Mutations in a nanobody designed against a YdbC family protein

The only cysteine in the target, a YdbC family protein from Eubacteriales, lay on a β-strand at the site chosen for a nanobody (VHH). Structures were computed rather than measured, and every effect on binding is a prediction drawn from how a structural model rated the interface.

Target sequence: MRIESEITECVAVLSMNEKTGWQKELNYVSWGGDPPKLDIRDWAPDHEKAGRGARLTKAEAKRLREALEEMDLED

Starting nanobody sequence: QVQLVESGGGSVQAGGSLRLSCAASGTTSSINLVGWFRQAPGKEREGVAALIIGNGNTYYADSVKGRFTVSLDNAKNTVYLQMNSLKPEDTALYYCAASDRRIGVVRKPSSYDYWGQGTQVTVSA

Predicted starting complex, target first:
Amino acid sequence: MRIESEITECVAVLSMNEKTGWQKELNYVSWGGDPPKLDIRDWAPDHEKAGRGARLTKAEAKRLREALEEMDLED
Amino acid sequence: QVQLVESGGGSVQAGGSLRLSCAASGTTSSINLVGWFRQAPGKEREGVAALIIGNGNTYYADSVKGRFTVSLDNAKNTVYLQMNSLKPEDTALYYCAASDRRIGVVRKPSSYDYWGQGTQVTVSA
Repeated sequence: MRIESEITECVAVLSMNEKTGWQKELNYVSWGGDPPKLDIRDWAPDHEKAGRGARLTKAEAKRLREALEEMDLED
Repeated sequence: QVQLVESGGGSVQAGGSLRLSCAASGTTSSINLVGWFRQAPGKEREGVAALIIGNGNTYYADSVKGRFTVSLDNAKNTVYLQMNSLKPEDTALYYCAASDRRIGVVRKPSSYDYWGQGTQVTVSA
């Protein structure tokens, strides 16, 4: 069953597939009218289709920030 | 080659409103992200608002949500920042910025390639 989504705030475009136009994005998203949550997800062009992703609570996002902050991502 | 020129800054009493304009010229057809930043003396430049061209998605800093609105007039290549219910803490030099990149963090200055000279906004108590 499809649940309607609304992107309420754009935070980042993390990557894009130049051939398909799909983008991995970080947004605040409301699903089915629920309060917006932070969301990392693949999106089709023009946000026609929501792909695979994960919703994060504020607490999960804080812990993710802590984990990433200590990593060497320059390889 | 993109040039950005801000205007509309000035002095206003708390509770007042200002509308900033950012006129873009040059090869503007490649621009896909526009944003407004501000910097108060002794503070780091912070993202205020941004708009992704094409899909119309926006970003607002928590401190300005509900008070500021970013918009685009495509025919005039002009981005606006409507600032309502201004507070003394909104006092800063406001910059318009733009990017022709598709990847980036919307609130970070490093995501933007082109910058205006800035326009001063001063809000008195």

Residues are numbered sequentially along each chain, not by an antibody scheme. In the starting model, the nanobody's T58 (CDR2), G104 and V106 (both CDR3) made backbone hydrogen bonds with the target's C10, V13 and V11, respectively. Framework residue K65 formed a salt bridge with target E9, and N55 in CDR2 lay against the target's loop residue H47. All mutations were in the nanobody, and each mutant was compared with its parent, the best design up to that point.

Relative to the parent, V to W at position 106 in CDR3 made the nanobody a poorer predicted binder. The valine had packed against target C10 and V11 while hydrogen-bonding to the V11 backbone. The tryptophan mutant could not be placed reliably on the target, perhaps because an indole was too bulky where the two backbones met. It was discarded.

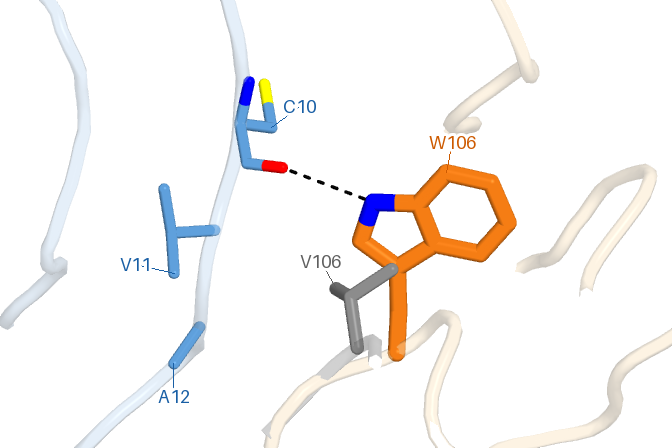
V to W at position 106 beside target C10, V11 and A12, with the old side chain gray, the new one orange and target residues blue. Only one of the repeated predictions is pictured each time, with dashes for its possible hydrogen bonds; a bond that most other predictions lack is treated as absent in the text.

For S to N at position 111 in CDR3, the computed result was that binding improved. Neither small polar residue touched the target consistently, so the contacts did not explain the gain. This mutant became the parent.

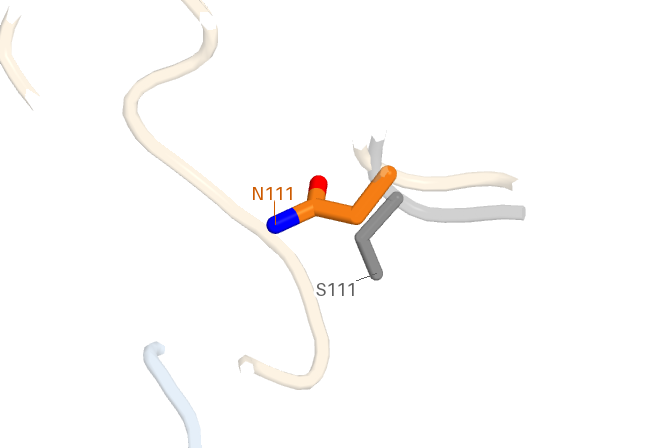
S to N at position 111, with no target residue close enough to be drawn.

Introducing T to A at position 58 in CDR2 and I to T at position 103 in CDR3 gave a decline in predicted binding. A58 only grazed target C10, without the backbone hydrogen bond that T58 had made. I103 had lain along target V13, L14, S15 and M16, whereas the shorter, more polar threonine no longer reached M16. Either loss could have mattered, and neither mutation was kept.

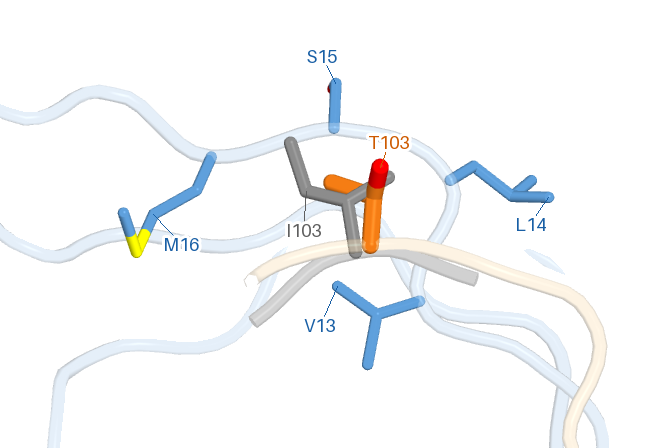
I to T at position 103, with target V13, L14, S15 and M16.

With Y to H at position 59 in CDR2 and I to T at position 103, modelled binding went down. The histidine packed on target E9 as the tyrosine had and added a hydrogen bond to the C10 backbone, while nanobody V106 gained contact with C10. T103 again fell short of M16. That recurring loss suggested a preference for the longer nonpolar side chain, although the threonine was never tested alone. The parent was retained.

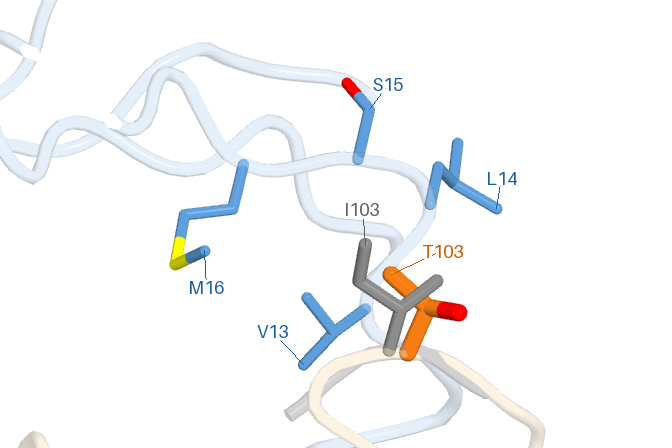
I to T at position 103, shown against target V13 to M16.

R to W at position 102 and I to F at position 103, both in CDR3, appeared in the prediction to impair binding severely. R102 had rested on target M16 and I103 on the stretch from V13 to M16, but the mutant had no dependable bound arrangement. Adjacent aromatic rings may have crowded this end of the strand, or the loss of charge may have mattered. Both mutations were dropped.

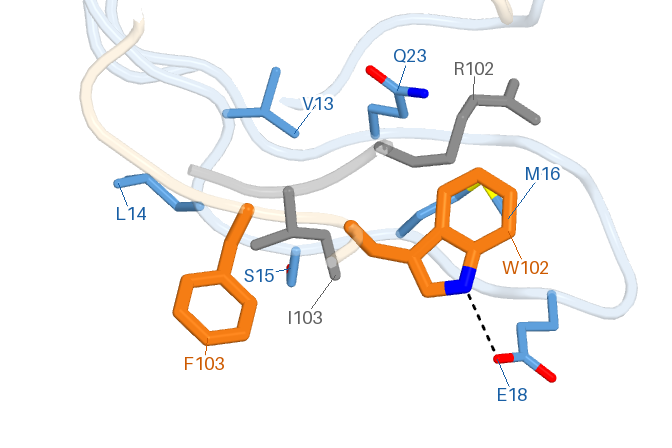
R to W at position 102 and I to F at position 103, with target V13 to M16, E18 and Q23.

Compared with the parent, G to W at position 104 in CDR3 produced a better predicted binder. Glycine had offered only a backbone hydrogen bond to target V13. Tryptophan preserved that bond and packed against V11, A12 and V13, so the gain probably came from covering nonpolar surface that glycine could not reach. W104 was carried forward.

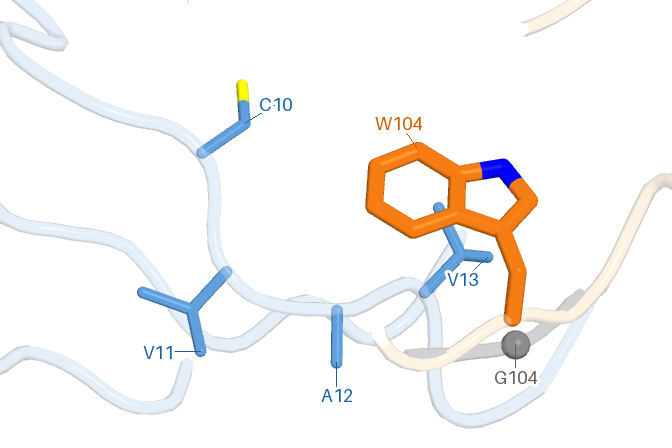
G to W at position 104, with target C10, V11, A12 and V13.

The computed result for V to I at position 106 was that binding deteriorated sharply. The valine had packed on target V11 and bonded to its backbone, while the isoleucine mutant yielded no trustworthy complex. Isoleucine is also β-branched and only one carbon larger, which suggested very little spare room here. The valine stayed.

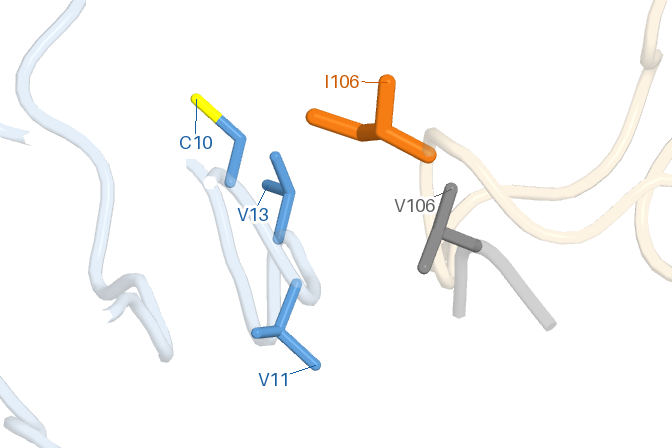
V to I at position 106, with target C10, V11 and V13.

Combining N to S at position 57 in CDR2 with V to I at position 106 led to a decline in expected binding. S57 packed on target C10 as the asparagine had, and I106 kept the valine's packing and backbone bond with V11, so the contacts did not account for the decline. It was milder than with I106 alone, hinting that the serine partly compensated. The pair was not adopted.

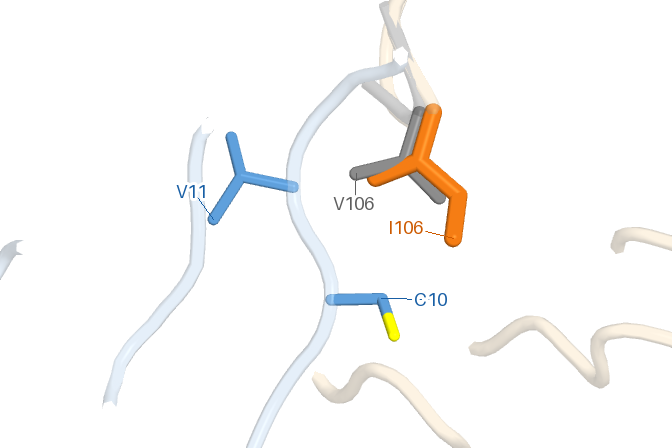
V to I at position 106, with target C10 and V11.

With N to K at position 32 in CDR1 and V to I at position 106, predicted binding went down steeply. N32 had made no persistent contact with the target, and V106 had been paired with target V11. The mutant could not be positioned with confidence. Because I106 alone had behaved similarly, little could be inferred about the lysine, and the parent was unchanged.

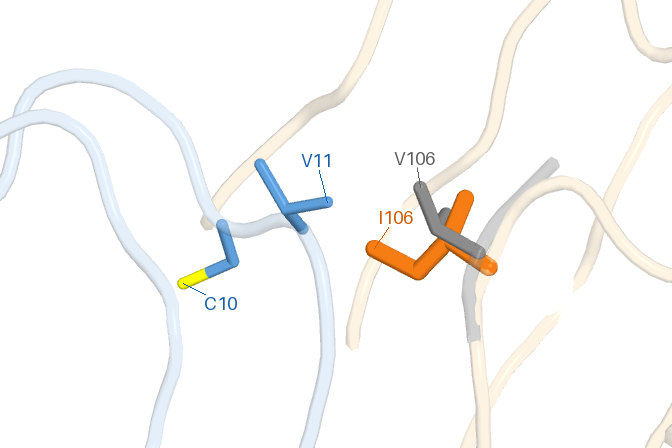
V to I at position 106, shown next to target C10 and V11.

Y to K at position 59 and V to Y at position 106 appeared to weaken modelled binding greatly. Y59 had only brushed target E9 and C10, and V106 had held V11. A lysine could in principle have paired with E9, but no reliable complex emerged. The result was consistent with crowding at position 106, though the two mutations could not be separated. Neither was retained.

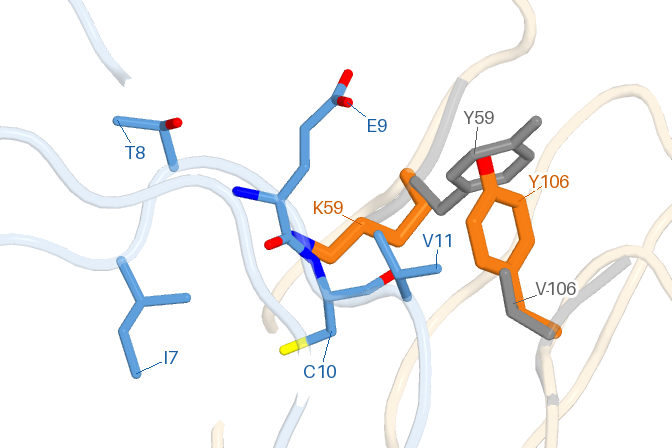
Y to K at position 59 and V to Y at position 106, laid onto the parent's pose, with target I7 to V11.

Relative to the parent, I to V at position 52 and N to S at position 57, both in CDR2, made the nanobody a better predicted binder. Both positions packed on target C10 before and after, while nanobody W104 gained contact with C10 and lost its packing on V11. Smaller side chains around the cysteine may have let the indole settle closer to it. The two mutations entered the parent together, their separate contributions unknown.

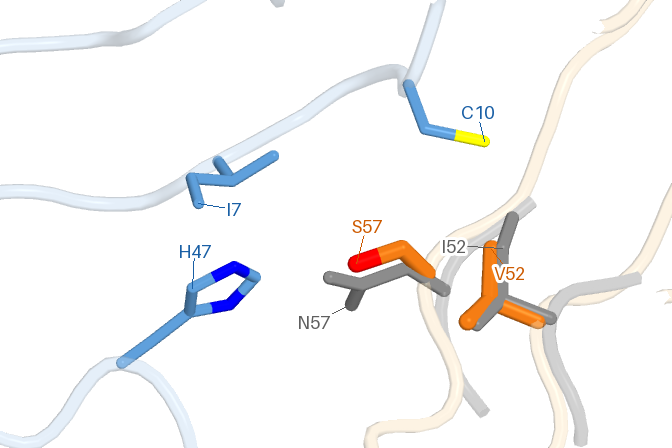
I to V at position 52 and N to S at position 57, with target I7, C10 and H47.

For W to G at position 104 with V to I at position 106, the prediction was that binding deteriorated markedly. Glycine kept the backbone bond to target V13 but gave up the indole's packing on C10, A12 and V13. I106 reproduced the valine's contacts with C10 and V11. Elsewhere in the nanobody, V52 lost C10 and V105 gained A12. Earlier single mutants had disfavored both G104 and I106, so both probably contributed, and the mutant was set aside.

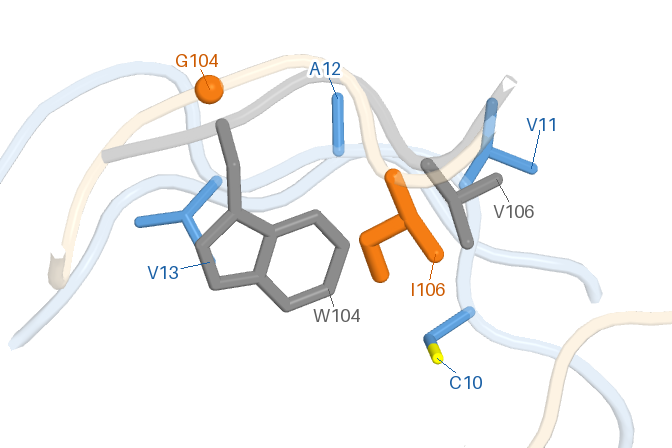
W to G at position 104 and V to I at position 106, with target C10 to V13.

Introducing Y to M at position 59 and V to I at position 105 in CDR3 brought an improvement in computed binding. Methionine packed on target E9 as tyrosine had, and I105, like the valine, made only glancing contact with V11 and A12. The visible difference was a new salt bridge from R107 in CDR3 to E9. The slimmer, flexible methionine may have given the arginine access, although neither mutation was tested alone. Both were carried forward.

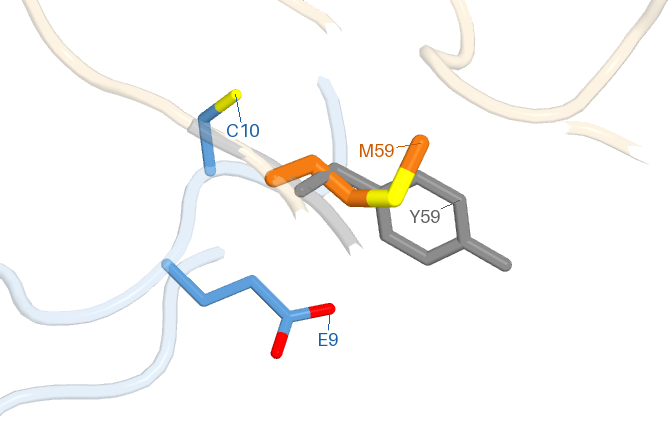
Y to M at position 59, with target E9 and C10.

With G to Y at position 54 in CDR2 and R to A at position 107, expected binding fell substantially. Unlike the glycine, Y54 reached the target, packing on D46 and H47 and hydrogen-bonding to their backbone, and I105 gained packing on A12. However, alanine could not maintain the salt bridge with E9. Nanobody N55 also lost H47, W104 lost C10, and the backbone bond from T58 to C10 disappeared. New contacts with the loop seemed not to repay these losses, and the parent was kept.

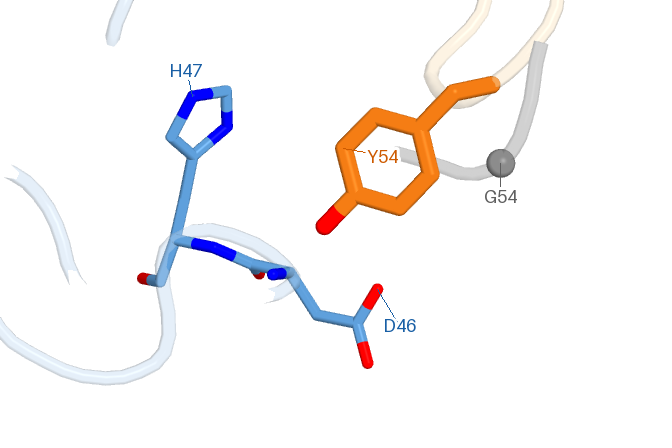
G to Y at position 54, with target D46 and H47.

T to S at position 58 and I to H at position 105 appeared to impair predicted binding strongly. Serine preserved the backbone bond to target C10, and histidine packed on V11 and A12, which isoleucine had scarcely touched. Yet N55 lost target H47, and both W104 and V106 lost C10. The imidazole may have displaced its neighbors, or the threonine's methyl group may have helped steady CDR2. The mutant was rejected.

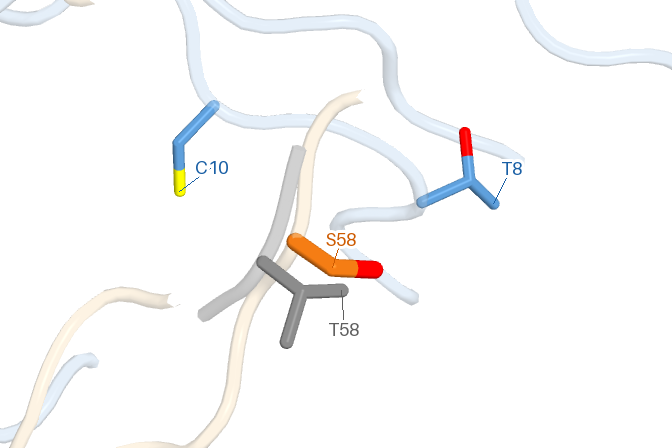
T to S at position 58, with target T8 and C10.

Against the parent, N to A at position 55 and M to R at position 59 gave a poorer predicted binder. The short alanine retained only marginal contact with target H47. Arginine packed on E9, as methionine had, reached C10 and formed a salt bridge with E9, but nanobody R107 lost its own bridge to that glutamate. The new charge thus seemed to replace an ion pair rather than add one. Neither mutation was kept.

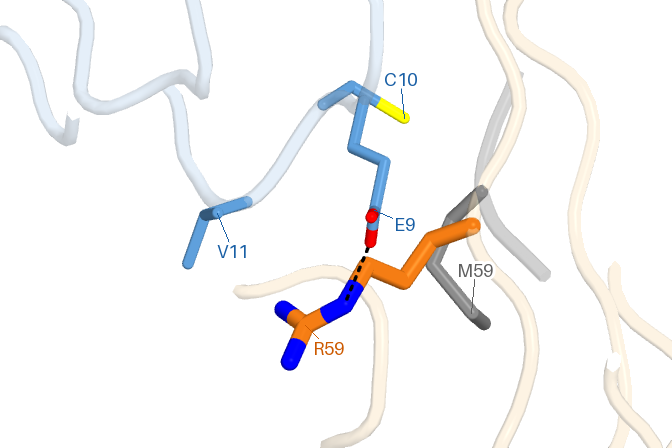
M to R at position 59, with target E9, C10 and V11.

The best design overall carried V52, S57, M59, W104, I105 and N111 in place of the starting residues. It was predicted to bind far better than the starting nanobody, and its interface was modelled with confidence.

Final nanobody sequence: QVQLVESGGGSVQAGGSLRLSCAASGTTSSINLVGWFRQAPGKEREGVAALVIGNGSTMYADSVKGRFTVSLDNAKNTVYLQMNSLKPEDTALYYCAASDRRIWIVRKPSNYDYWGQGTQVTVSA

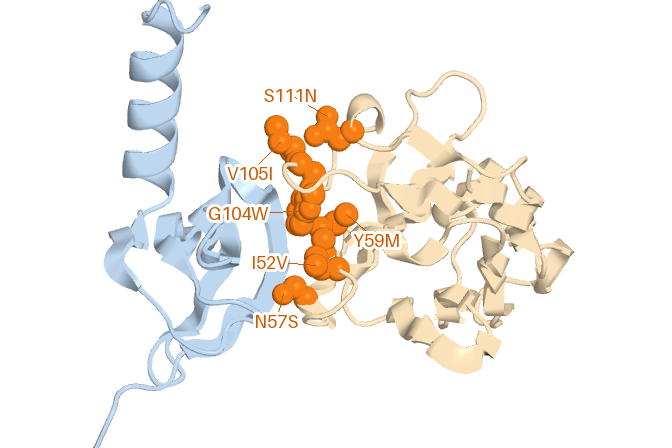
The final complex, with the target pale blue, the nanobody pale orange and side chains that differ from the start as orange spheres.

The predictions favored a binder that followed the target strand, with backbone hydrogen bonds from T58 to C10, V106 to V11 and W104 to V13. The clearest side-chain preferences were a large aromatic at position 104, covering target C10, A12 and V13, and a compact valine at position 106. Small residues at positions 52 and 57 were favored as a pair around C10. Target E9 was best served by positive charge from K65 and R107, with neutral M59 packed alongside. N55 against target H47, R102 against M16 and I103 against S15 held the margins. I105, which arrived with M59, and N111 were also favored, though neither was in firm contact with the target.

The predictions argued against enlarging position 106, since every mutant that did so fared worse. With less certainty, because these changes came in pairs, they also argued against shortening positions 55, 58, 103 or 107, placing rings at 54, 102, 103 or 105, or adding positive charge at 59. New contacts were not favored when they came at the expense of the existing hold on target C10 and E9.